Designing a minibinder against a Polyangiaceae serine/threonine protein kinase

The target is a serine/threonine protein kinase from Polyangiaceae, possibly just one domain of it.

Target sequence: MTQRTPPAFNIPVTREEDRFACAAEGAQIARWAGLSDRAQHEIAIAIAELVSNAVRHGGGGTISIRAIREEAPSGSGRWGVEVIVRDSGPGLDPRLITVDDSGPKSDRSPSSSSSARLVPRMPGQGLGVGLGAVHRLMSSVIIRSSPGVSTEVIAVKWK

Starting binder: SSKDLERLKIFVETKPGKKVIIEFPVAPEGKIEVAKKAIRNILGIDPDDYDVTQDGNEVTLRPKQ

Predicted complex (target, then binder):
């Protein structure tokens, strides 16, 4: 007996509009994997955010979406959806993460002179920023970022 | 200085059953402070709500009770 390969979807992403097709494919793969309607919707939102971030901040990249099965000793592991997005941006340098050494926080303000201190700001490039919704919506998230190379995000939602 | 371990791996448990891992292959000194800044800037969460521990090149953040 042969098993069929779980569904997968892999494309380059270069435009913000690509998020719609990617989100739709993610929802379909989640449906195949038996995830609830709510989980299908949440995956679609997370994918749209990932693609948008890769395009807006990372100069584009690639996305891979596939159904996966959790390994279990009993052989009865659950299904899930794995989303991998890799951008073409500069990556994050942990040495450049902003240090707030002023005590009271100060918000970014165009008119505020406090932003002129020597503390560098977090770069707004690539997948390494704005992942708040993704981590809230997915079961697990791995972010791998190499300065001068790229950022890769691996997000999984389990049934 | 770059004499420390070459990488930093950050484990964050944001809610029961929800985990985030952030990996940097270039690891600065002050790994706990870097980890706190990273979760604030990347995930938008407040590190003051977390208990933070370090084991070598790995930093773990778990919600305070």
């Amino acid at each position: 007996m042969t098993q069929r390969t779980p569904p997968a979807f892999n494309i380059p992403v270069t435009r913000e509009e690509d998020r719609f097709a990617c989100a739709a494919e993610g929802a379909q793969i989640a449906r195949w994997a038996g995830l609830s309607d709510r989980a299908q919707h949440e995956i679609a939102i997370a994918i749209a955010e990932l693609v948008s971030n890769a395009v807006r901040h990372g100069g584009g990249g690639t996305i891979s979406i596939r159904a996966i099965r959790e390994e279990a000793p009993s052989g009865s592991g659950r299904w899930g959806v794995e989303v991998i997005v890799r951008d073409s941006g500069p990556g994050l340098d942990p040495r450049l993460i902003t240090v707030d050494d002023s005590g009271p926080k100060s918000d970014r303000s165009p008119s505020s002179s406090s932003s002129a201190r020597l503390v560098p700001r977090m770069p707004g490039q690539g997948l390494g920023v704005g992942l708040g919704a993704v981590h809230r919506l997915m079961s697990s998230v791995i972010i791998r970022s190499s300065p001068g190379v790229s950022t890769e995000v691996i997000a999984v939602k389990w049934k | 200085s770059s004499k420390d371990l070459e990488r930093l791996k950050i484990f964050v448990e944001t809610k029961p059953g929800k985990k985030v891992i952030i990996e940097f292959p270039v690891a600065p000194e002050g790994k706990i402070e870097v980890a706190k800044k990273a979760i604030r800037n990347i995930l938008g969460i407040d590190p003051d709500d977390y208990d933070v521990t370090q084991d070598g090149n790995e930093v773990t953040l778990r919600p305070k009770q």

Nothing here was measured: every structure and outcome is a computed prediction.

Trial 1. P25M/L43R in the binder is predicted to weaken binding greatly. In the starting design, the binder's Pro25 rests against target Ser146 and Pro147, and its helical Leu43 against target His135. The variant has no reliable placement, so its contacts cannot be read. Putting a charge where leucine made a nonpolar contact may be costly, but either swap could be responsible.

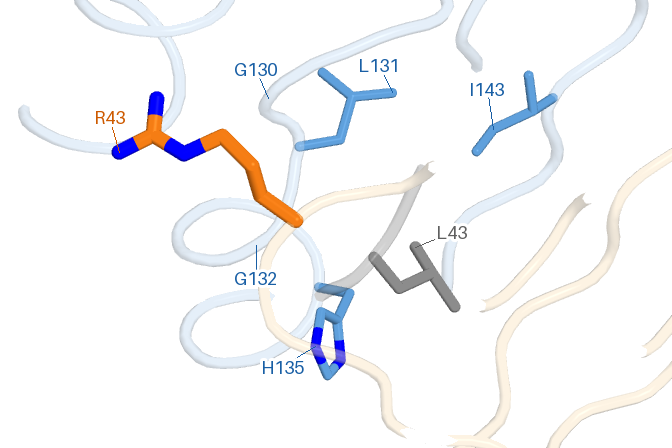
L43R overlaid on the earlier pose, with the old side chain gray, the new one orange, and target residues including Leu131 and His135 blue. These views use one predicted model apiece and draw its polar contacts as dashes; the description keeps to bonds found in a majority of the models.

Trial 2. A38R/I42V probably impairs binding, according to the prediction. In the binder's helix, Arg38 reaches target Leu92, which alanine did not, while the shorter Val42 lets go of Leu92 and keeps Leu131. Binder Lys19 also loses its backbone hydrogen bonds to target Ser139 and Val141. A charged side chain may be a poor replacement for isoleucine as the cover for a leucine.

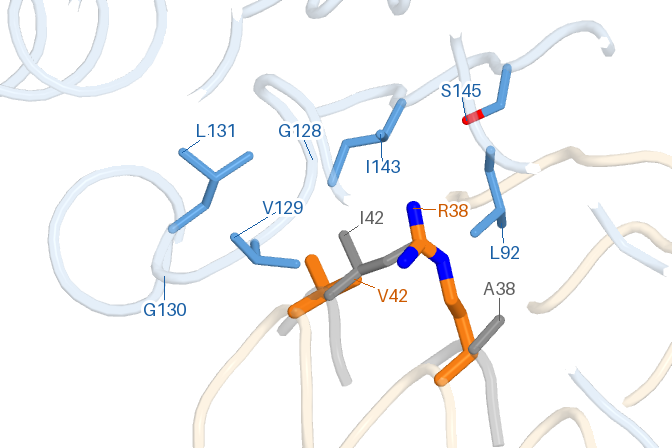
I42V and A38R near target Leu92, Gly130 and Leu131.

Trial 3. Bearing P25A/K37E, the binder is expected to bind less strongly. Its Ala25 trades proline's contacts with target Ser146 and Pro147 for a backbone hydrogen bond to Ser146. Its helical Lys37 lay along target Ile97, Thr98 and Val99, whereas Glu37 meets only Thr98. The shorter, acidic side chain may cover this stretch less well.

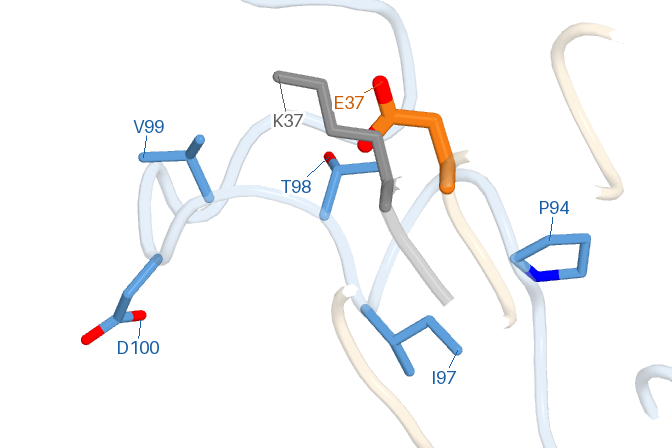
K37E beside target Ile97, Thr98, Val99 and Asp100.

Trial 4. The P25D/I45L variant is a stronger predicted binder than the starting design and becomes the running best. The binder's Asp25 keeps target Pro147 but gives up Ser146, its loop residue Leu45 meets target His135 as isoleucine did, and its Leu5 gains target Pro94. These small shifts do not clearly explain the gain.

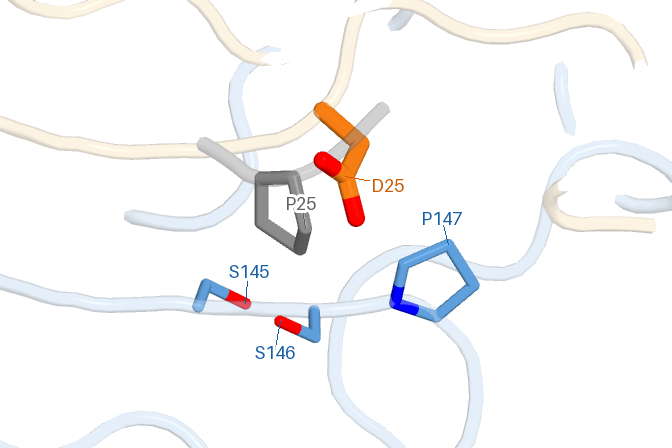
P25D near target Ser145, Ser146 and Pro147, with the old binder overlaid on the new pose.

Trial 5. Carrying A27P/V34I, the binder is improved in predicted binding, and both swaps are kept. Neither position had a stable contact before. Now the binder's loop residue Pro27 meets target Pro94, which binder Leu5 leaves, and its helical Ile34 reaches target Thr98. A little extra nonpolar bulk plausibly extends the interface over this part of the target.

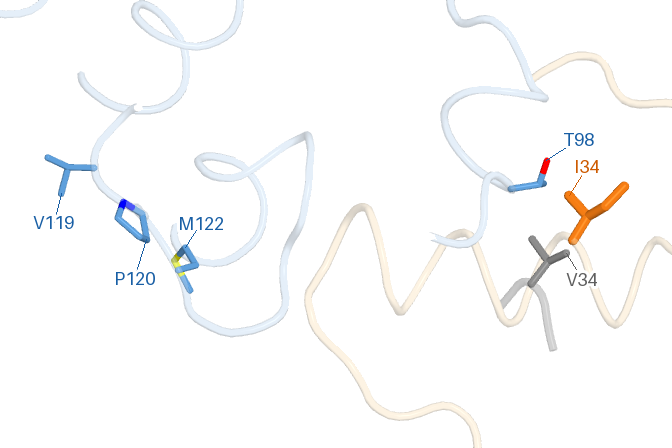
V34I with target Thr98, Val119, Pro120 and Met122.

Trial 6. Carrying G17A/V20F/G44E/L45F, the binder is modelled as weaker than the running best. Its Phe20 adds target Ile143 to the His135 and Val141 that valine touched, and its Phe45 stays against His135. Binder Ala17 and Glu44 contribute little, like the glycines before them, and binder Pro27 loses target Pro94. Two new rings may crowd His135, though the contacts do not settle the cause.

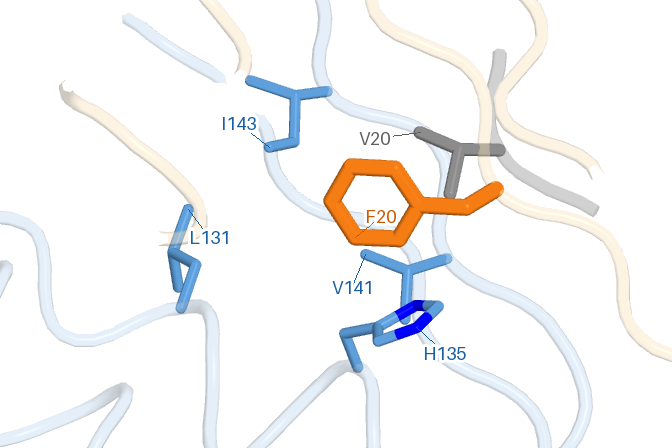
V20F among target Leu131, His135, Val141 and Ile143.

Trial 7. L5S/K18Q/E23S/L43D in the binder sharply weakens predicted binding, leaving no dependable pose. In the running best, binder Lys18 hydrogen-bonds to the backbone of target Arg136, Glu23 forms a salt bridge with target Arg144, and Leu43 lies against target His135, while Leu5 only grazes the target. Serine cannot form that salt bridge, and aspartate lacks leucine's nonpolar surface, so there are several suspects.

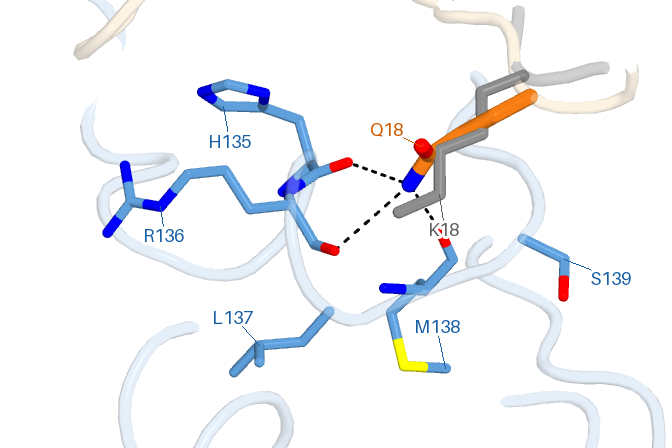
K18Q near target His135, Arg136 and Met138.

Trial 8. I22F/F24N is predicted to impair binding severely. Both positions lie on the binder strand that pairs with the target's. Binder Phe22 touches target Ile143, as isoleucine did. Binder Asn24 keeps target Ser145 and hydrogen-bonds to the backbone of Leu92, but gives up phenylalanine's nonpolar contacts with Leu92, Pro94 and Ile97. Either that loss or an awkward ring at 22 could be the cause.

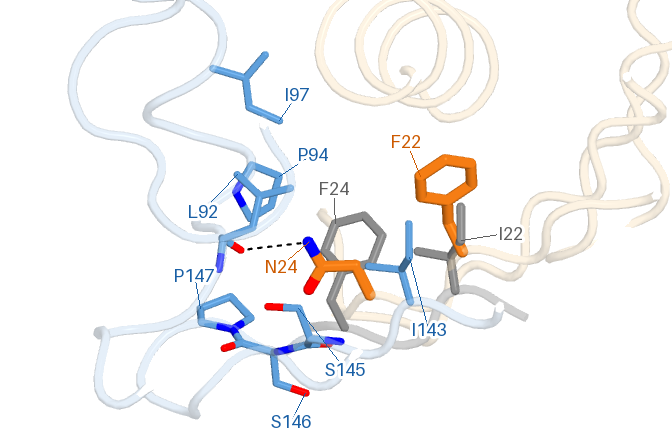
F24N and I22F with target Leu92, Pro94, Ile97, Ile143 and Ser145.

Trial 9. Bearing I22T/E23Q, the binder is expected to bind far less strongly, and no trustworthy pose emerges. Threonine puts a hydroxyl where binder Ile22 met the nonpolar target Ile143. Glutamine keeps the shape of binder Glu23 but drops the charge that paired with target Arg144. Both changes are modest in size, which suggests that chemistry matters along this strand.

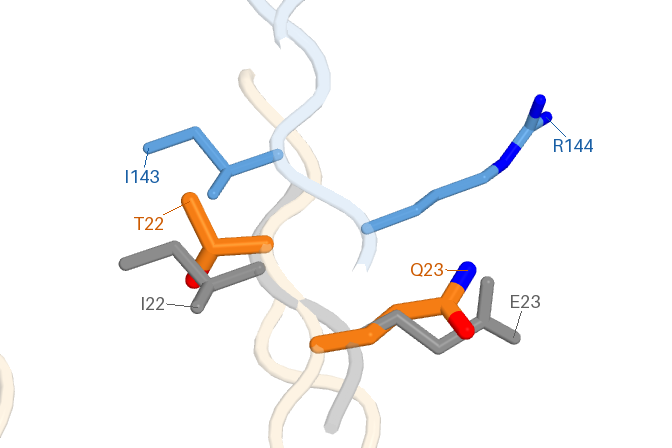
E23Q and I22T overlaid on the earlier pose, beside target Ile143 and Arg144.

Trial 10. The T14L/K19Y/F24S/A38I variant is a stronger predicted binder than the running best and replaces it. The pose shifts. Binder Leu14 settles against target His135, which threonine only brushed, and binder Lys15 now meets His135 and Arg136. Binder Tyr19 loses lysine's backbone pairing with target Val141. Binder Ser24 abandons phenylalanine's nonpolar contacts for a hydrogen bond to the backbone of target Ser145, while binder Ile38 takes up target Leu92, perhaps compensating. No single swap can be credited, but a ring at 24 is evidently dispensable here.

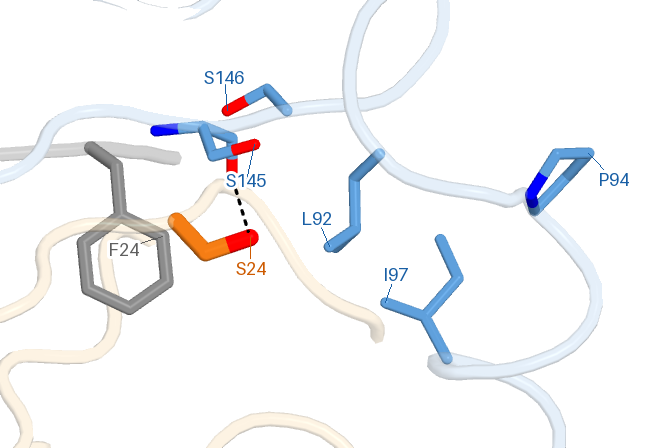
F24S with target Leu92, Pro94, Ile97 and Ser145.

Trial 11. Carrying S24Y/I42Y, the binder is greatly impaired in predicted binding. Its Tyr24 replaces serine's hydrogen bond with contacts to target Leu92, Ile97 and Ser145 through Pro147. Its Tyr42 adds target Leu131 to Leu92 and Ile143. Meanwhile, binder Lys15 loses target His135 and Arg136. Two large rings around Leu92 may overfill the space, so touching more residues need not mean fitting better.

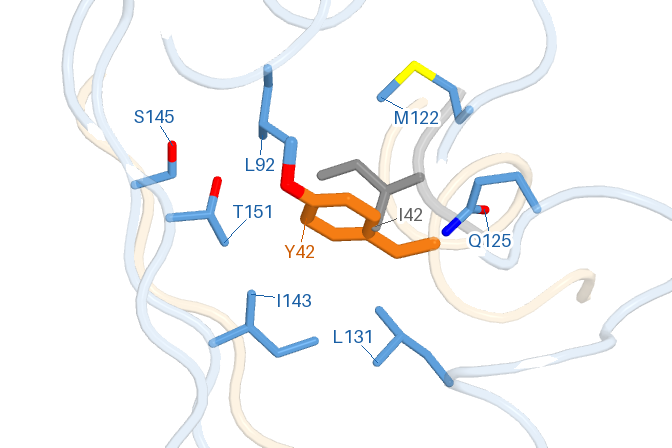
I42Y with target Leu92, Leu131 and Ile143.

Trial 12. Carrying E23R/L43A, the binder is computed to be far weaker than the running best, and it cannot be placed with confidence. Binder Arg23 would present a like charge to target Arg144 where glutamate made a salt bridge. Binder Leu43 only skimmed target Leu131 and Ile143, which makes the charge reversal the more obvious suspect, although leucine may also support the binder's own fold.

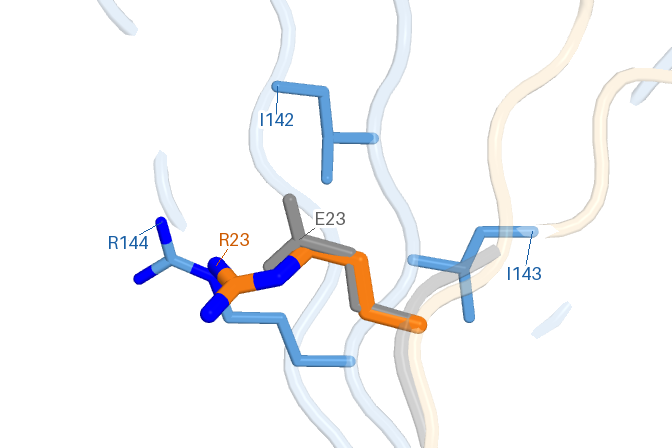
E23R overlaid on the earlier pose, beside target Ile142, Ile143 and Arg144.

Trial 13. L14G/K18W in the binder greatly weakens predicted binding and shifts the pose. Binder Gly14 loses leucine's contact with target His135. Binder Trp18 leans on target Arg136 but lacks lysine's hydrogen bonds to the backbone of His135 and Met138, and binder Lys15 disengages too. A flexible, positively charged side chain probably suits those backbone oxygens better than a rigid ring.

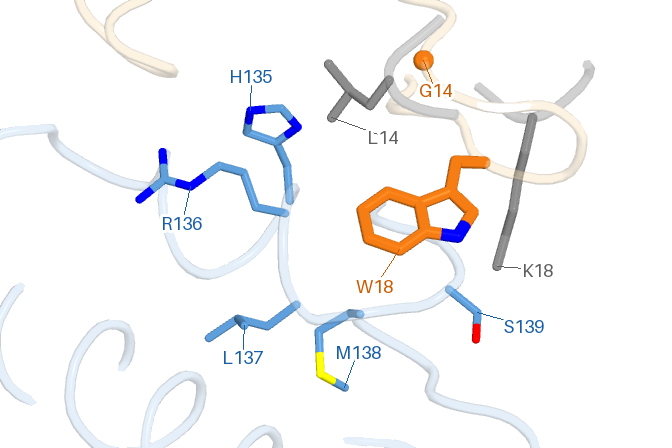
K18W and L14G near target His135, Arg136 and Met138, with the old binder overlaid on the new pose.

Trial 14. V26F/L45F probably impairs binding, by this prediction. Binder Phe26 meets target Ile97 as valine did, and binder Phe45 reaches target His135, with which leucine no longer had stable contact. The pose moves, and binder Lys15 and Lys18 no longer rest against His135. The ring at 45 may be displacing them.

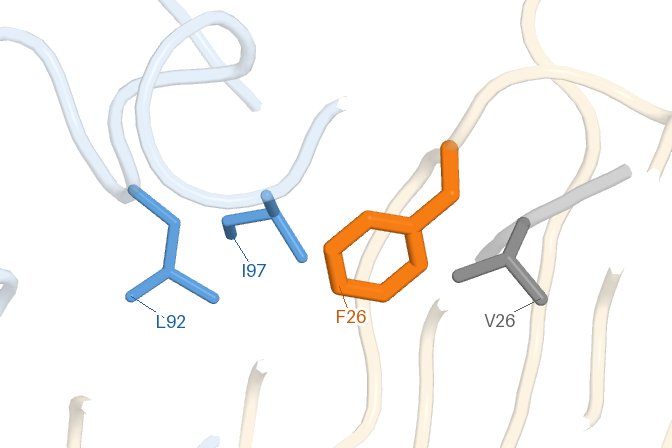
V26F near target Leu92 and Ile97.

Trial 15. Bearing K15G/D25P/I38A/E58D, the binder is expected to bind less strongly, in a shifted pose. Its Gly15 gives up target His135 and Arg136, and its Ala38 gives up target Leu92. Its Pro25 touches target Ser146 and Pro147 but loses the backbone hydrogen bond to Ser146. Binder position 58 stays out of contact. Trimming side chains at separate patches plausibly loosens the fit.

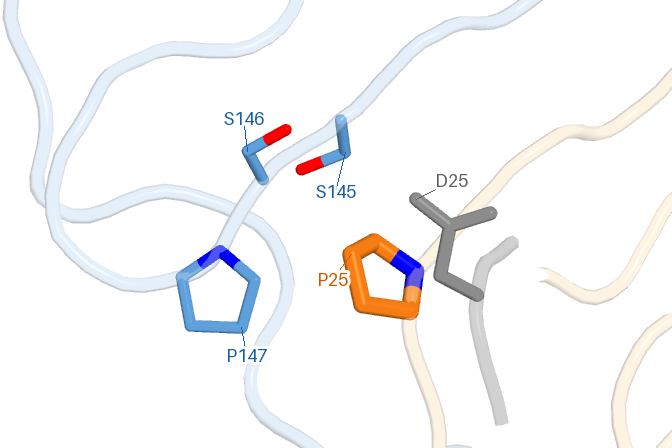
D25P with target Ser145, Ser146 and Pro147.

Trial 16. The P27L/I42M variant is about the same as the running best in predicted binding and is not kept. Where proline lay against target Ile97, binder Leu27 forms a backbone hydrogen bond with it and touches Thr98. Binder Met42 keeps target Ile143 but drops Leu92. The gains and losses may simply balance.

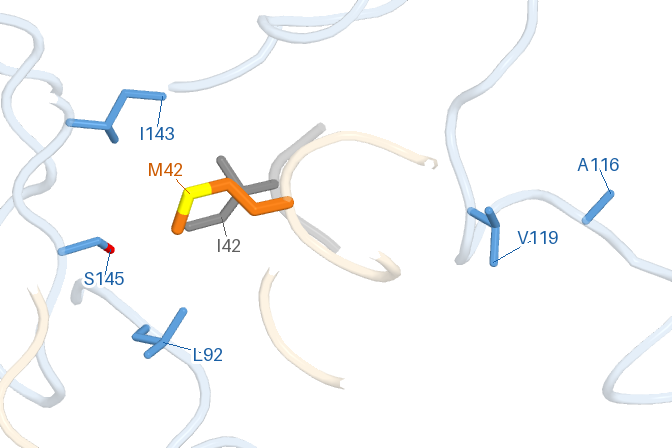
I42M with target Leu92, Ile143 and Ser145.

Trial 17. Carrying D25P/E29K, the binder is impaired in predicted binding. Its Pro25 touches target Ser146 without aspartate's backbone hydrogen bond, and its loop residue Lys29 just brushes target Val99, where glutamate had no stable contact. Proline has no backbone NH to donate, which could explain both this result and part of trial 15.

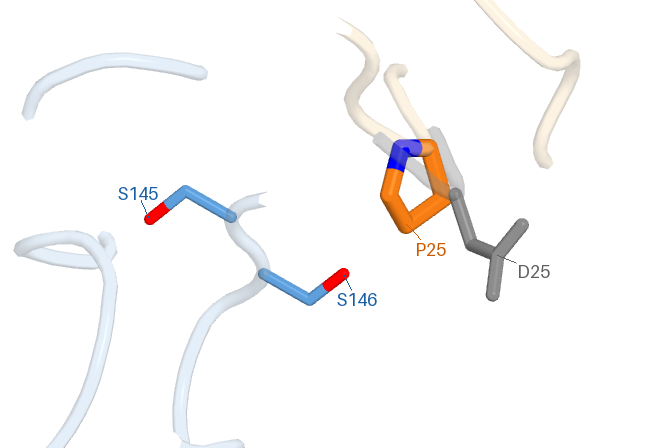
D25P beside target Ser145 and Ser146.

Trial 18. Carrying L14A/I22F, the binder is modelled as far weaker than the running best. Its Ala14 hardly reaches target His135, and as the pose shifts, its Lys15 and Lys18 lose His135 too. Its Phe22 still meets target Ile143. The result echoes both the shortening of Leu14 in trial 13 and the ring at 22 in trial 8, so each may contribute.

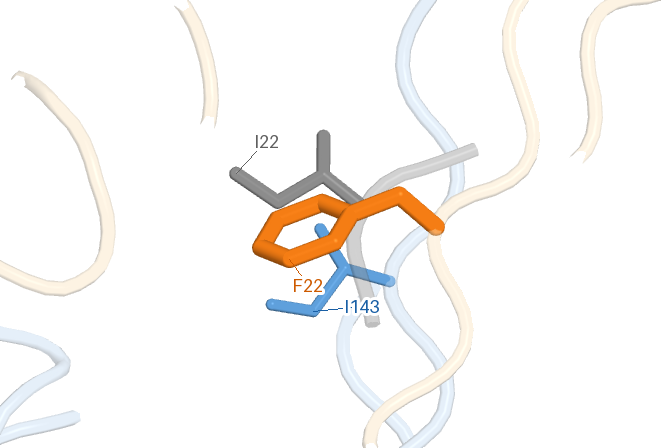
I22F beside target Ile143.

The best design overall comes from trial 10 and carries T14L/K19Y/F24S/P25D/A27P/V34I/A38I/I45L. It is predicted to bind far better than the starting design, with a confidently modelled interface.

Final binder: SSKDLERLKIFVELKPGKYVIIESDVPPEGKIEIAKKIIRNILGLDPDDYDVTQDGNEVTLRPKQ

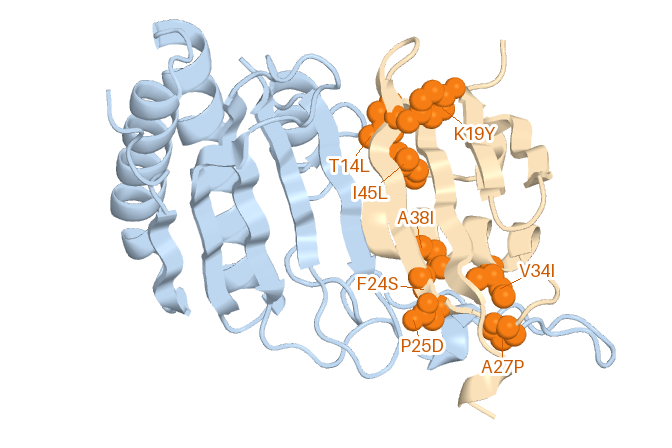
The final complex, with the target pale blue, the binder pale orange, and side chains that differ from the start as orange spheres.

What does this target want? Swaps always came in groups, so the preferences at single positions are inferences. The predictions favor a binder strand whose positions 21 and 23 pair, backbone to backbone, with target Val141, Ile143 and Ser145. That strand does best with isoleucine at 22 against target Ile143 and glutamate at 23 opposite target Arg144. In the final pose, it continues with a small serine at 24 and a residue at 25 that can hydrogen-bond through its backbone to target Ser146.

Around target His135, the predictions favor binder Leu14, Lys15, Lys18 and Val20. Over target Leu92 and Ile97, they favor medium-sized nonpolar side chains: binder Val26, Pro27, Ile34, Ile38 and Ile42, with Leu27 and Met42 tolerated together. Binder Lys37 and Asn41 add contact with target Leu96.

The predictions disfavor removing or reversing the charge at binder position 23, shrinking Leu14, and replacing Lys18 or Leu43. They also disfavor aromatic rings at binder positions 18, 20, 22, 26, 42 and 45, even where those rings touch more of the target.